Reshaping an antibody loop against a Dabb family protein

The target is a Dabb family protein from Bacteroidota, possibly a single domain of it: MKRRPFFTAFTGLIAGTGLFAFPSWAKMKPNKKIPGGFIHHVFFWFKEPDNKEKNDAFLKSLTSFLDEVDEIMASHVGLPANTPREVVDNSYTVSLIVTFKDKAAHDAYQEHPSHKKFIKESSDIWEKVQIYDVIS

The starting antibody Fv, numbered sequentially along each chain (H: marks heavy, L: light, and unprefixed residues are the target's): VH: EVQLLESGGGLVQPGGSLRLSCAASGFTFSNTAMSWVRQAPGKGLELVSDISGAEDYLATYYSDSVKDRFTISRDDSKNTLYLQMNSLRAEDTAVYYCTVRDDRIPDYWGQGTLVTVSS VL: DIQLTQSPSSLSASVGDRVTITCRASQSVSNRGENNLHWYQQKPGKAPKLLIYRASTLESGVPSRFSGSGSGTDFTLTISSLQPEDFATYYCQHSLGIPFTFGGGTKVEIK

Predicted structure:
């Protein structure tokens, strides 16, 4: 339930709330923009992409690290969709998107102890990485 | 003061192997991207392989001419960069330079180590 | 991969001459106003030495007779008054991405 635009089908109110109108924000368009002025997009190729045990260990370590970094505005971890168009590169194992307010927040993420711990725990799992850093 | 000292070069027969080392000092090694750049006798400069610092997930690059034969690695506890070269060919004959790069600009270079691949 | 073509491949000049070396990239190496093209000097038996980065900024300790210019695909290294110690081979290098690549070199010989 959204907290900032307070409506709800809420009626958890005192007597006399029957005249309470719902705010117009109840019809707002979904926000289509990814938050942040800096996007860090990482593709990983695993040495053993079909190894469930290593895949699970990677995701656990990654999720723990991401949860600990306050500078992150949003994140997404995904797999190749395997759509068949010739221009689609399905060769990677895992996609990571992380967004930040700016470059300084990204630099803090890079130096974060949890980031170093993730690399130490997991870097033996992948053989290749490709990074795209984006500003807007 | 940044210092880079390559070792491990020498004469080897085709199909042989060598391991190059680059001892580094004077900077924070673990955060720094490193490259191997080679120069065949009388020829220009070629990026052979590249490895990022830990902050960039230890991302690696290999030129097509060495892919699947060469392996770049680093040991941050020893401040040392390595290049394992397998299945060597005559065209791999070159001076191999260890470099430190800032924003993909090799700004510090070792003196190089010569690898000669000859029967 | 981006190809860098240097011209001329070699030249011979007298002490005091103005020397100009060009580097042409197969695609633009400039983005967001930043010129990702750099120049190196290599003397016989020595490692390359960075002279100029981002097209026009002199590396620390490089004599002011060296200068660089250009943008996009076309870049120039100039030595305003050639000195005997400038005998060397000069390379351009782009840093737009990985792999970074080098030009074929320009050998400067002093008459």
């Amino acid at each position: 339930m959204k907290r900032r635009p307070f409506f709800t089908a809420f009626t958890g109110l005192i007597a006399g709330t029957g005249l309470f109108a719902f705010p117009s924000w109840a019809k707002m368009k979904p926000n289509k923009k990814i938050p942040g002025g800096f996007i860090h997009h990482v593709f990983f190729w695993f040495k053993e992409p079909d190894n469930k045990e290593k895949n699970d260990a990677f995701l656990k370590s990654l999720t723990s690290f991401l949860d600990e970094v306050d500078e992150i505005m949003a994140s997404h971890v995904g797999l190749p969709a395997n759509t068949p168009r010739e221009v689609v590169d399905n060769s990677y194992t895992v996609s990571l998107i992380v967004t930040f307010k700016d470059k300084a927040a990204h630099d803090a993420y890079q130096e974060h102890p949890s980031h170093k711990k993730f690399i130490k725990e997991s870097s033996d799992i992948w053989e290749k990485v490709q990074i795209y850093d984006v500003i807007s | 003061e940044v210092q880079l000292l390559e070792s491990g070069g020498g004469l080897v027969q085709p199909g042989g192997s060598l391991r190059l080392s680059c001892a580094a000092s004077g900077f924070t090694f673990s955060n720094t991207a490193m490259s191997w750049v080679r120069q065949a006798p009388g020829k220009g400069l070629e990026l052979v392989s590249d490895i990022s610092g830990a902050e960039d997930y230890l991302a690696t690059y290999y030129s097509d001419s060495v892919k699947d034969r060469f392996t770049i690695s680093r040991d941050d506890s020893k401040n040392t960069l390595y290049l394992q070269m397998n299945s060597l060919r005559a065209e791999d004959t070159a001076v191999y330079y260890c470099t430190v790069r800032d924003d993909r600009i090799p700004d510090y270079w070792g003196q190089g180590t010569l690898v000669t691949v000859s029967s | 991969d981006i190809q860098l073509t240097q011209s001329p491949s070699s030249l011979s000049a007298s002490v005091g001459d103005r020397v100009t070396i060009t580097c042409r990239a197969s695609q633009s190496v400039s983005n967001r106003g930043e010129n990702n093209l750099h120049w190196y000097q290599q003397k016989p038996g020595k490692a390359p030495k960075l002279l100029i980065y981002r097209a026009s900024t002199l590396e620390s300790g490089v004599p002011s007779r060296f200068s660089g210019s250009g943008s996009g695909t076309d870049f120039t290294l100039t030595i305003s008054s050639l000195q005997p110690e400038d005998f060397a081979t000069y390379y351009c290098q782009h840093s737009l991405g990985i792999p970074f690549t080098f030009g074929g070199g320009t050998k400067v010989e002093i008459k």

All structures here are predictions, and computation rather than experiment decides whether a change strengthens, weakens or maintains binding.

What does H:Y57R/L58F, a pair of substitutions in CDR-H2, do to the starting design? Result: the variant scores far below it, with no reliable placement on the target. The original H:Y57 nestles among V42, F44, V129 and I131 on the strands, H115, F118 and I119 on a helix, and W126 on a loop. It also hydrogen-bonds to H40, Y109 and H115, and makes a backbone hydrogen bond with W126. H:L58 only grazes I119 and S123. A charged arginine probably suits this largely hydrophobic pocket poorly, though both positions change at once.

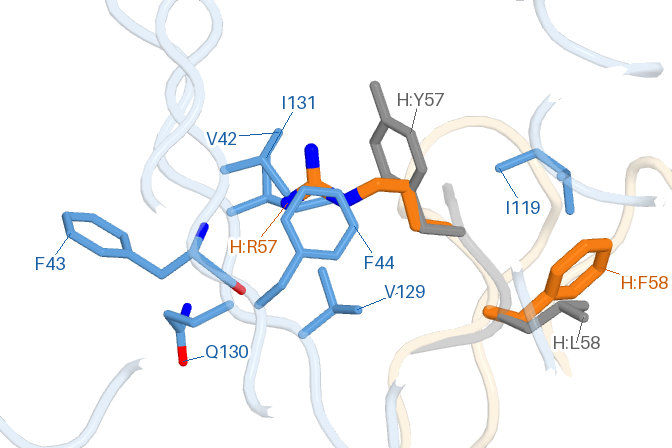
H:Y57R/L58F laid onto the earlier pose near V42, F44, I119 and I131, with old side chains gray, new ones orange and target residues blue. Each close-up shows one of several predicted models, with close polar atoms joined by dashes; some don't hold up in repeat predictions, and the text doesn't count them.

How does H:L58Y fare alone? Result: it scores level with the baseline, which is still the starting design. The tyrosine rests against I119 and S123, which leucine hardly reaches. There is room for a ring here, but the extra contact brings no predicted gain, so leucine stays.

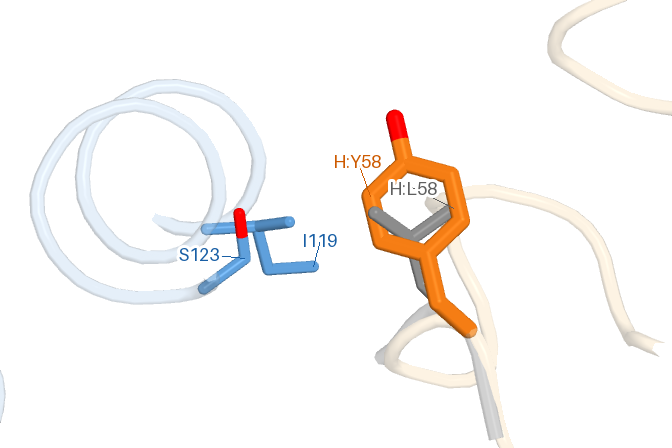
H:L58Y beside I119 and S123.

What about H:E55L/D56Y, earlier in the same loop? Result: the modelled interface deteriorates sharply, and no dependable pose emerges. In the baseline, H:E55 makes a backbone hydrogen bond with Q110 while sitting close to the like-charged E111, and H:D56 also hydrogen-bonds to Q110. Leucine removes the charge conflict, but the pair puts bulky, less polar side chains against a polar stretch of helix. Losing the aspartate's hydrogen bond may be part of the cost.

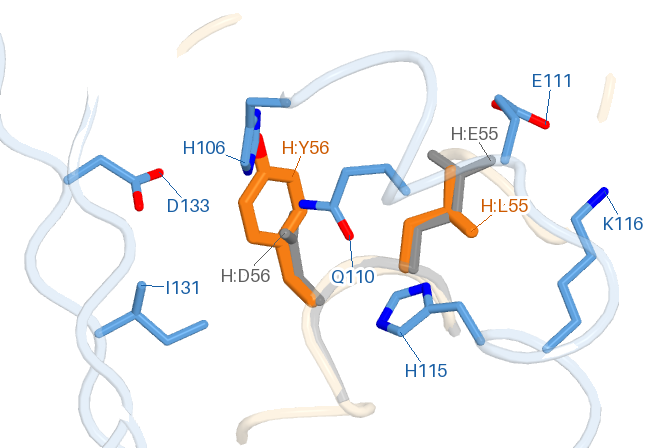
H:E55L/D56Y near Q110, E111, H115 and K116.

Does a shorter side chain, H:L58V, make a difference? Result: it is expected to hurt, and the binder's position becomes uncertain. Leucine's faint contact with I119 and S123 hardly explains this. Unlike leucine and tyrosine, valine branches right next to the backbone, which might disturb the loop that presents H:Y57.

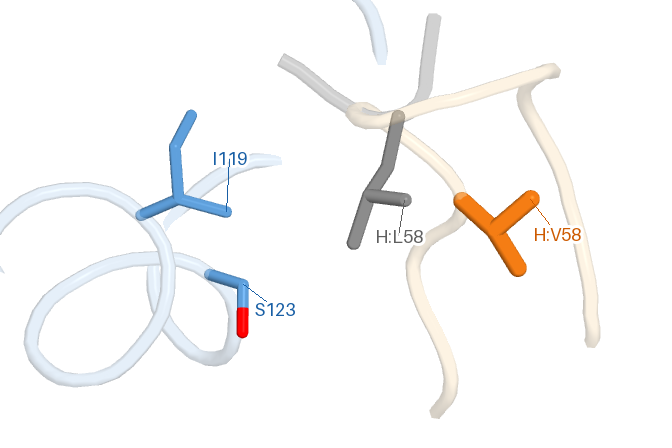
H:L58V with I119 and S123.

What happens with the charge reversal L:R32E in CDR-L1? Result: this variant falls far below the baseline and has no trustworthy pose. L:R32 lies against I135, on a strand at the target's C-terminal end. Arginine's long side chain offers a surface for such packing, so its reach, its charge or both may matter.

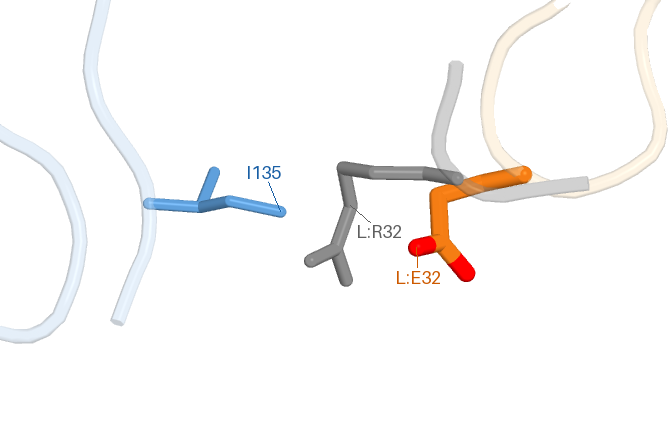
L:R32E next to I135.

How does H:Y57F/L:G97S compare? Result: it scores below the baseline, without a convincing placement. Phenylalanine keeps the ring but lacks the hydroxyl that lets tyrosine bond with the pocket's polar residues, and it fills less space. L:G97, in CDR-L3, has no consistent target contact, but replacing a glycine can alter a loop's shape. Either substitution could be responsible.

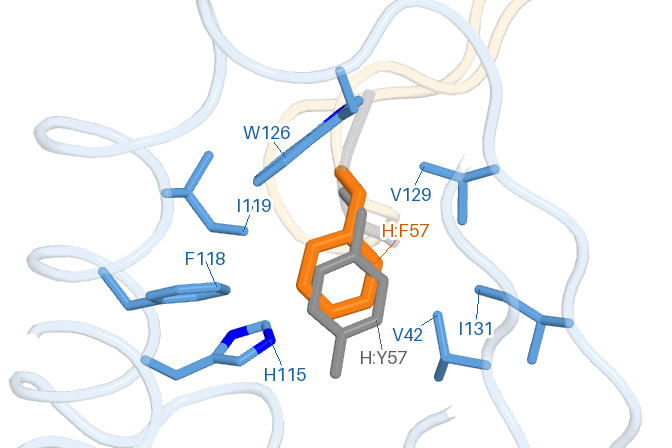
H:Y57F among V42, H115, F118, I119, W126 and I131.

What comes of H:Y57R/L58M? Result: the pair is expected to hurt badly, and again the pose is unresolved. Flexible methionine replaces the leucine near I119 and S123, while arginine displaces the pocket tyrosine. With a different neighbour and the same outcome as before, arginine is the likelier cause, although it is never tested alone.

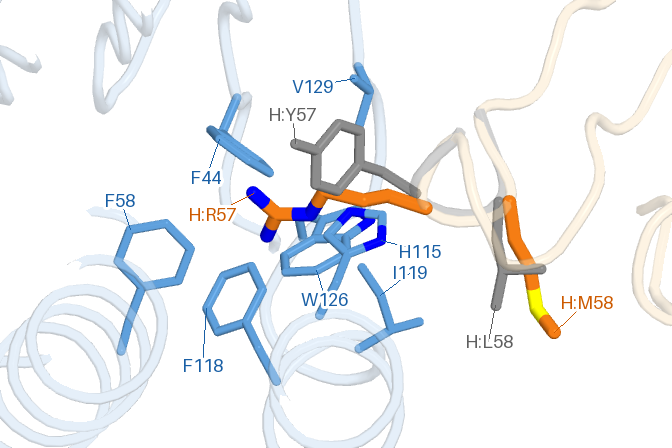
H:Y57R/L58M laid onto the earlier pose near F44, H115, F118, I119 and W126.

What does H:A54I/E55S do in CDR-H2? Result: the modelled interface improves, and this variant becomes the baseline. Where alanine only brushes I119, isoleucine lies against K116, I119 and K120, whose lysine stems offer hydrocarbon surface along the helix. H:S55 keeps the backbone hydrogen bond with Q110, adds a bond to that residue's backbone and nestles against it. The negative charge beside E111 is also gone. Both substitutions plausibly contribute.

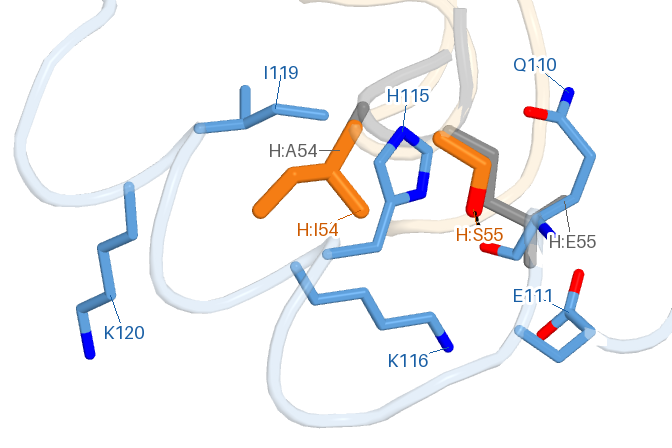
H:A54I/E55S beside Q110, E111, K116, I119 and K120.

What if the new serine is replaced, in H:S55D? Result: the variant scores below the baseline. Aspartate retains the original backbone hydrogen bond and forms a salt bridge with K116, but gives up serine's additional bond and packing at Q110. H:I54 also loses its contact with K116. The salt bridge seems not to repay the loss of that close fit.

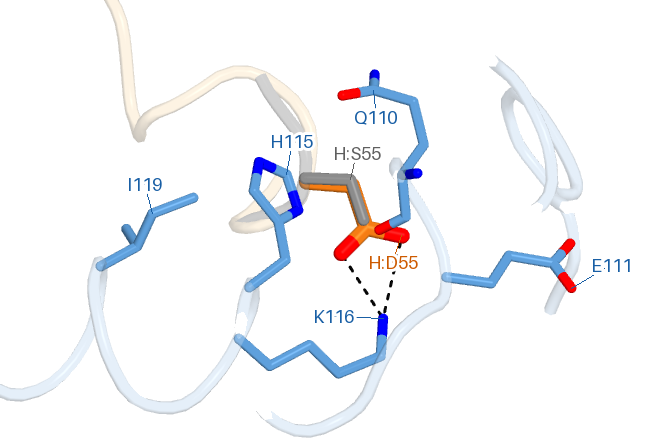
H:S55D near Q110, E111 and K116.

How does H:T32S/Y57W, spanning CDR-H1 and CDR-H2, perform? Result: it scores above the baseline, and both substitutions are carried forward. Tryptophan gives up the hydrogen bonds to H40, Y109 and H115 but keeps the backbone bond with W126. It retains the tyrosine's packing partners and adds L96 and F118, the latter a contact tyrosine had only before the previous baseline change. Those side-chain hydrogen bonds therefore look dispensable when a larger ring fills the pocket. Neither residue at H:32 steadily touches the target, so tryptophan is the likelier source of the gain, though it is not isolated.

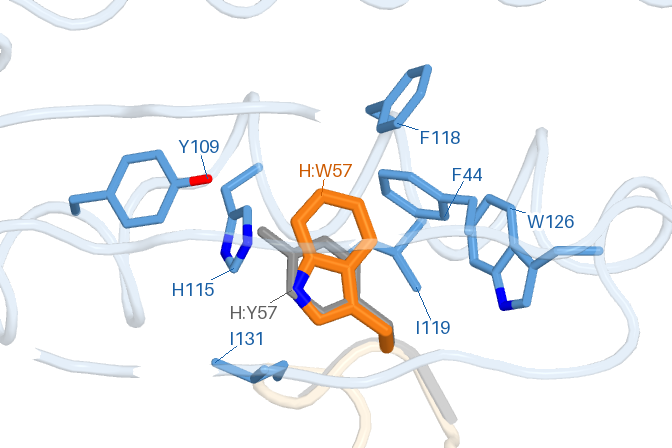
H:Y57W among F44, Y109, H115, F118, I119, W126 and I131.

What is the effect of H:I54N/L:R32V? Result: the modelled interface deteriorates severely, leaving no credible pose. Polar asparagine replaces the isoleucine lying along K116, I119 and K120, and short valine replaces the arginine that reaches I135. Each threatens a separate patch of packing, and their shares cannot be told apart.

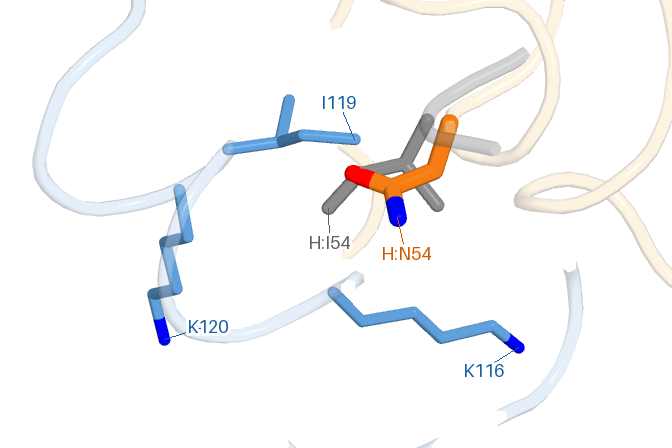
H:I54N laid onto the earlier pose beside K116, I119 and K120.

What does H:D107W in CDR-H3 change? Result: it is expected to help, and it joins the baseline. Neither aspartate nor tryptophan makes a lasting contact with the target, so the contacts do not explain the gain. An effect on the antibody's own loop structure is possible.

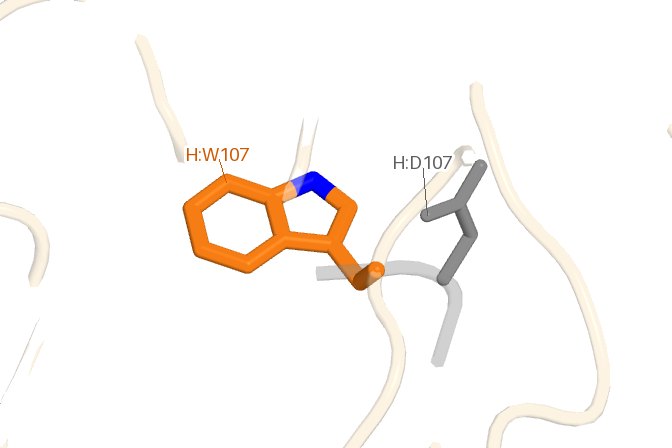
H:D107W, with no target residue close enough to be drawn.

How does an aromatic substitution in CDR-L1, L:R32Y, compare? Result: it scores below the baseline. Tyrosine does not maintain arginine's contact with I135 and finds no steady partner in its place. Together with the glutamate and valine variants, this suggests that the site prefers a long, flexible and perhaps positive side chain.

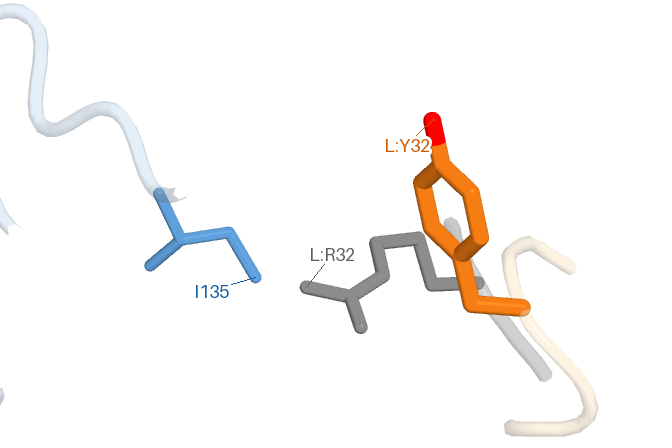
L:R32Y with I135.

And H:I54V/S55E? Result: the pair is expected to hurt substantially. Valine still meets I119 and K120 but no longer K116. Glutamate keeps the backbone hydrogen bond with Q110, lies against Q110, E111 and K116, and forms a salt bridge with K116. However, it loses serine's bond to the Q110 backbone and restores the like-charge pairing with E111. As with aspartate, a salt bridge here accompanies a poorer prediction, though valine may share the blame.

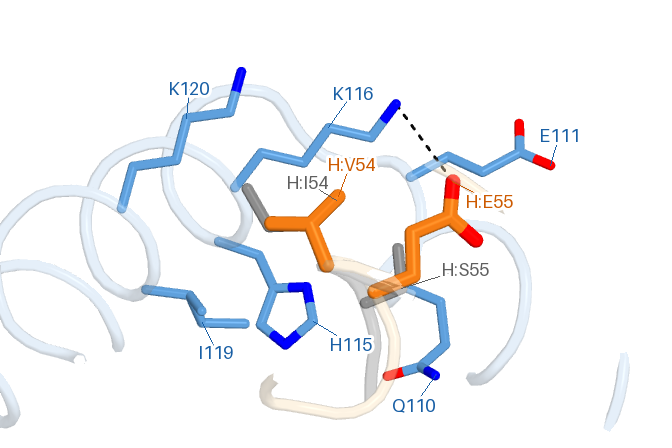
H:I54V/S55E near Q110, E111, K116, I119 and K120.

The best design overall carries H:T32S/A54I/E55S/Y57W/D107W with an unchanged light chain. It scores far above the start, and its interface is predicted with moderate confidence. In this model H:W57 also reaches F65, H:L58 rests on I119, and the framework residue H:T60 hydrogen-bonds to the backbone of E127.

Its sequence is: VH: EVQLLESGGGLVQPGGSLRLSCAASGFTFSNSAMSWVRQAPGKGLELVSDISGISDWLATYYSDSVKDRFTISRDDSKNTLYLQMNSLRAEDTAVYYCTVRDDRIPWYWGQGTLVTVSS VL: DIQLTQSPSSLSASVGDRVTITCRASQSVSNRGENNLHWYQQKPGKAPKLLIYRASTLESGVPSRFSGSGSGTDFTLTISSLQPEDFATYYCQHSLGIPFTFGGGTKVEIK

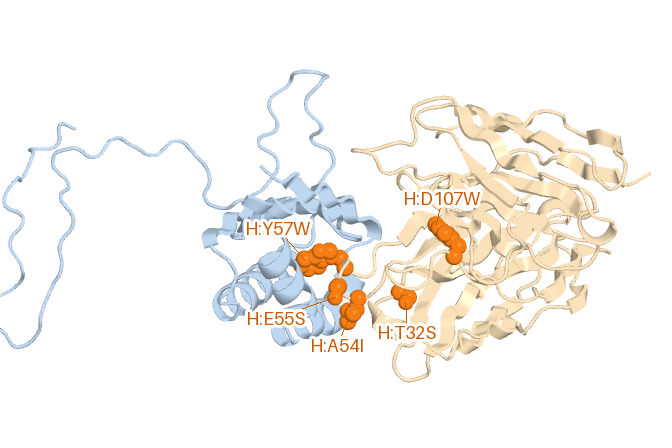
The whole final complex, with the target pale blue, the binder pale orange and side chains that differ from the start as orange spheres.

The predictions favor an interface carried by CDR-H2. At its centre, H:57 needs a large aromatic side chain, preferably tryptophan, for the pocket lined by V42, F44, F118, I119, W126 and I131. Along the helix, they favor isoleucine at H:54 against K116, I119 and K120, a small neutral serine at H:55 against Q110, and keeping H:D56 as a hydrogen-bond partner for Q110. Leucine or tyrosine serves at H:58, arginine is preferred at L:32 beside I135, and H:W107 is favored without an evident contact. They argue against arginine in the pocket, an acidic residue at H:55 even when it pairs with K116, valine at H:58, and the tested replacements of L:R32.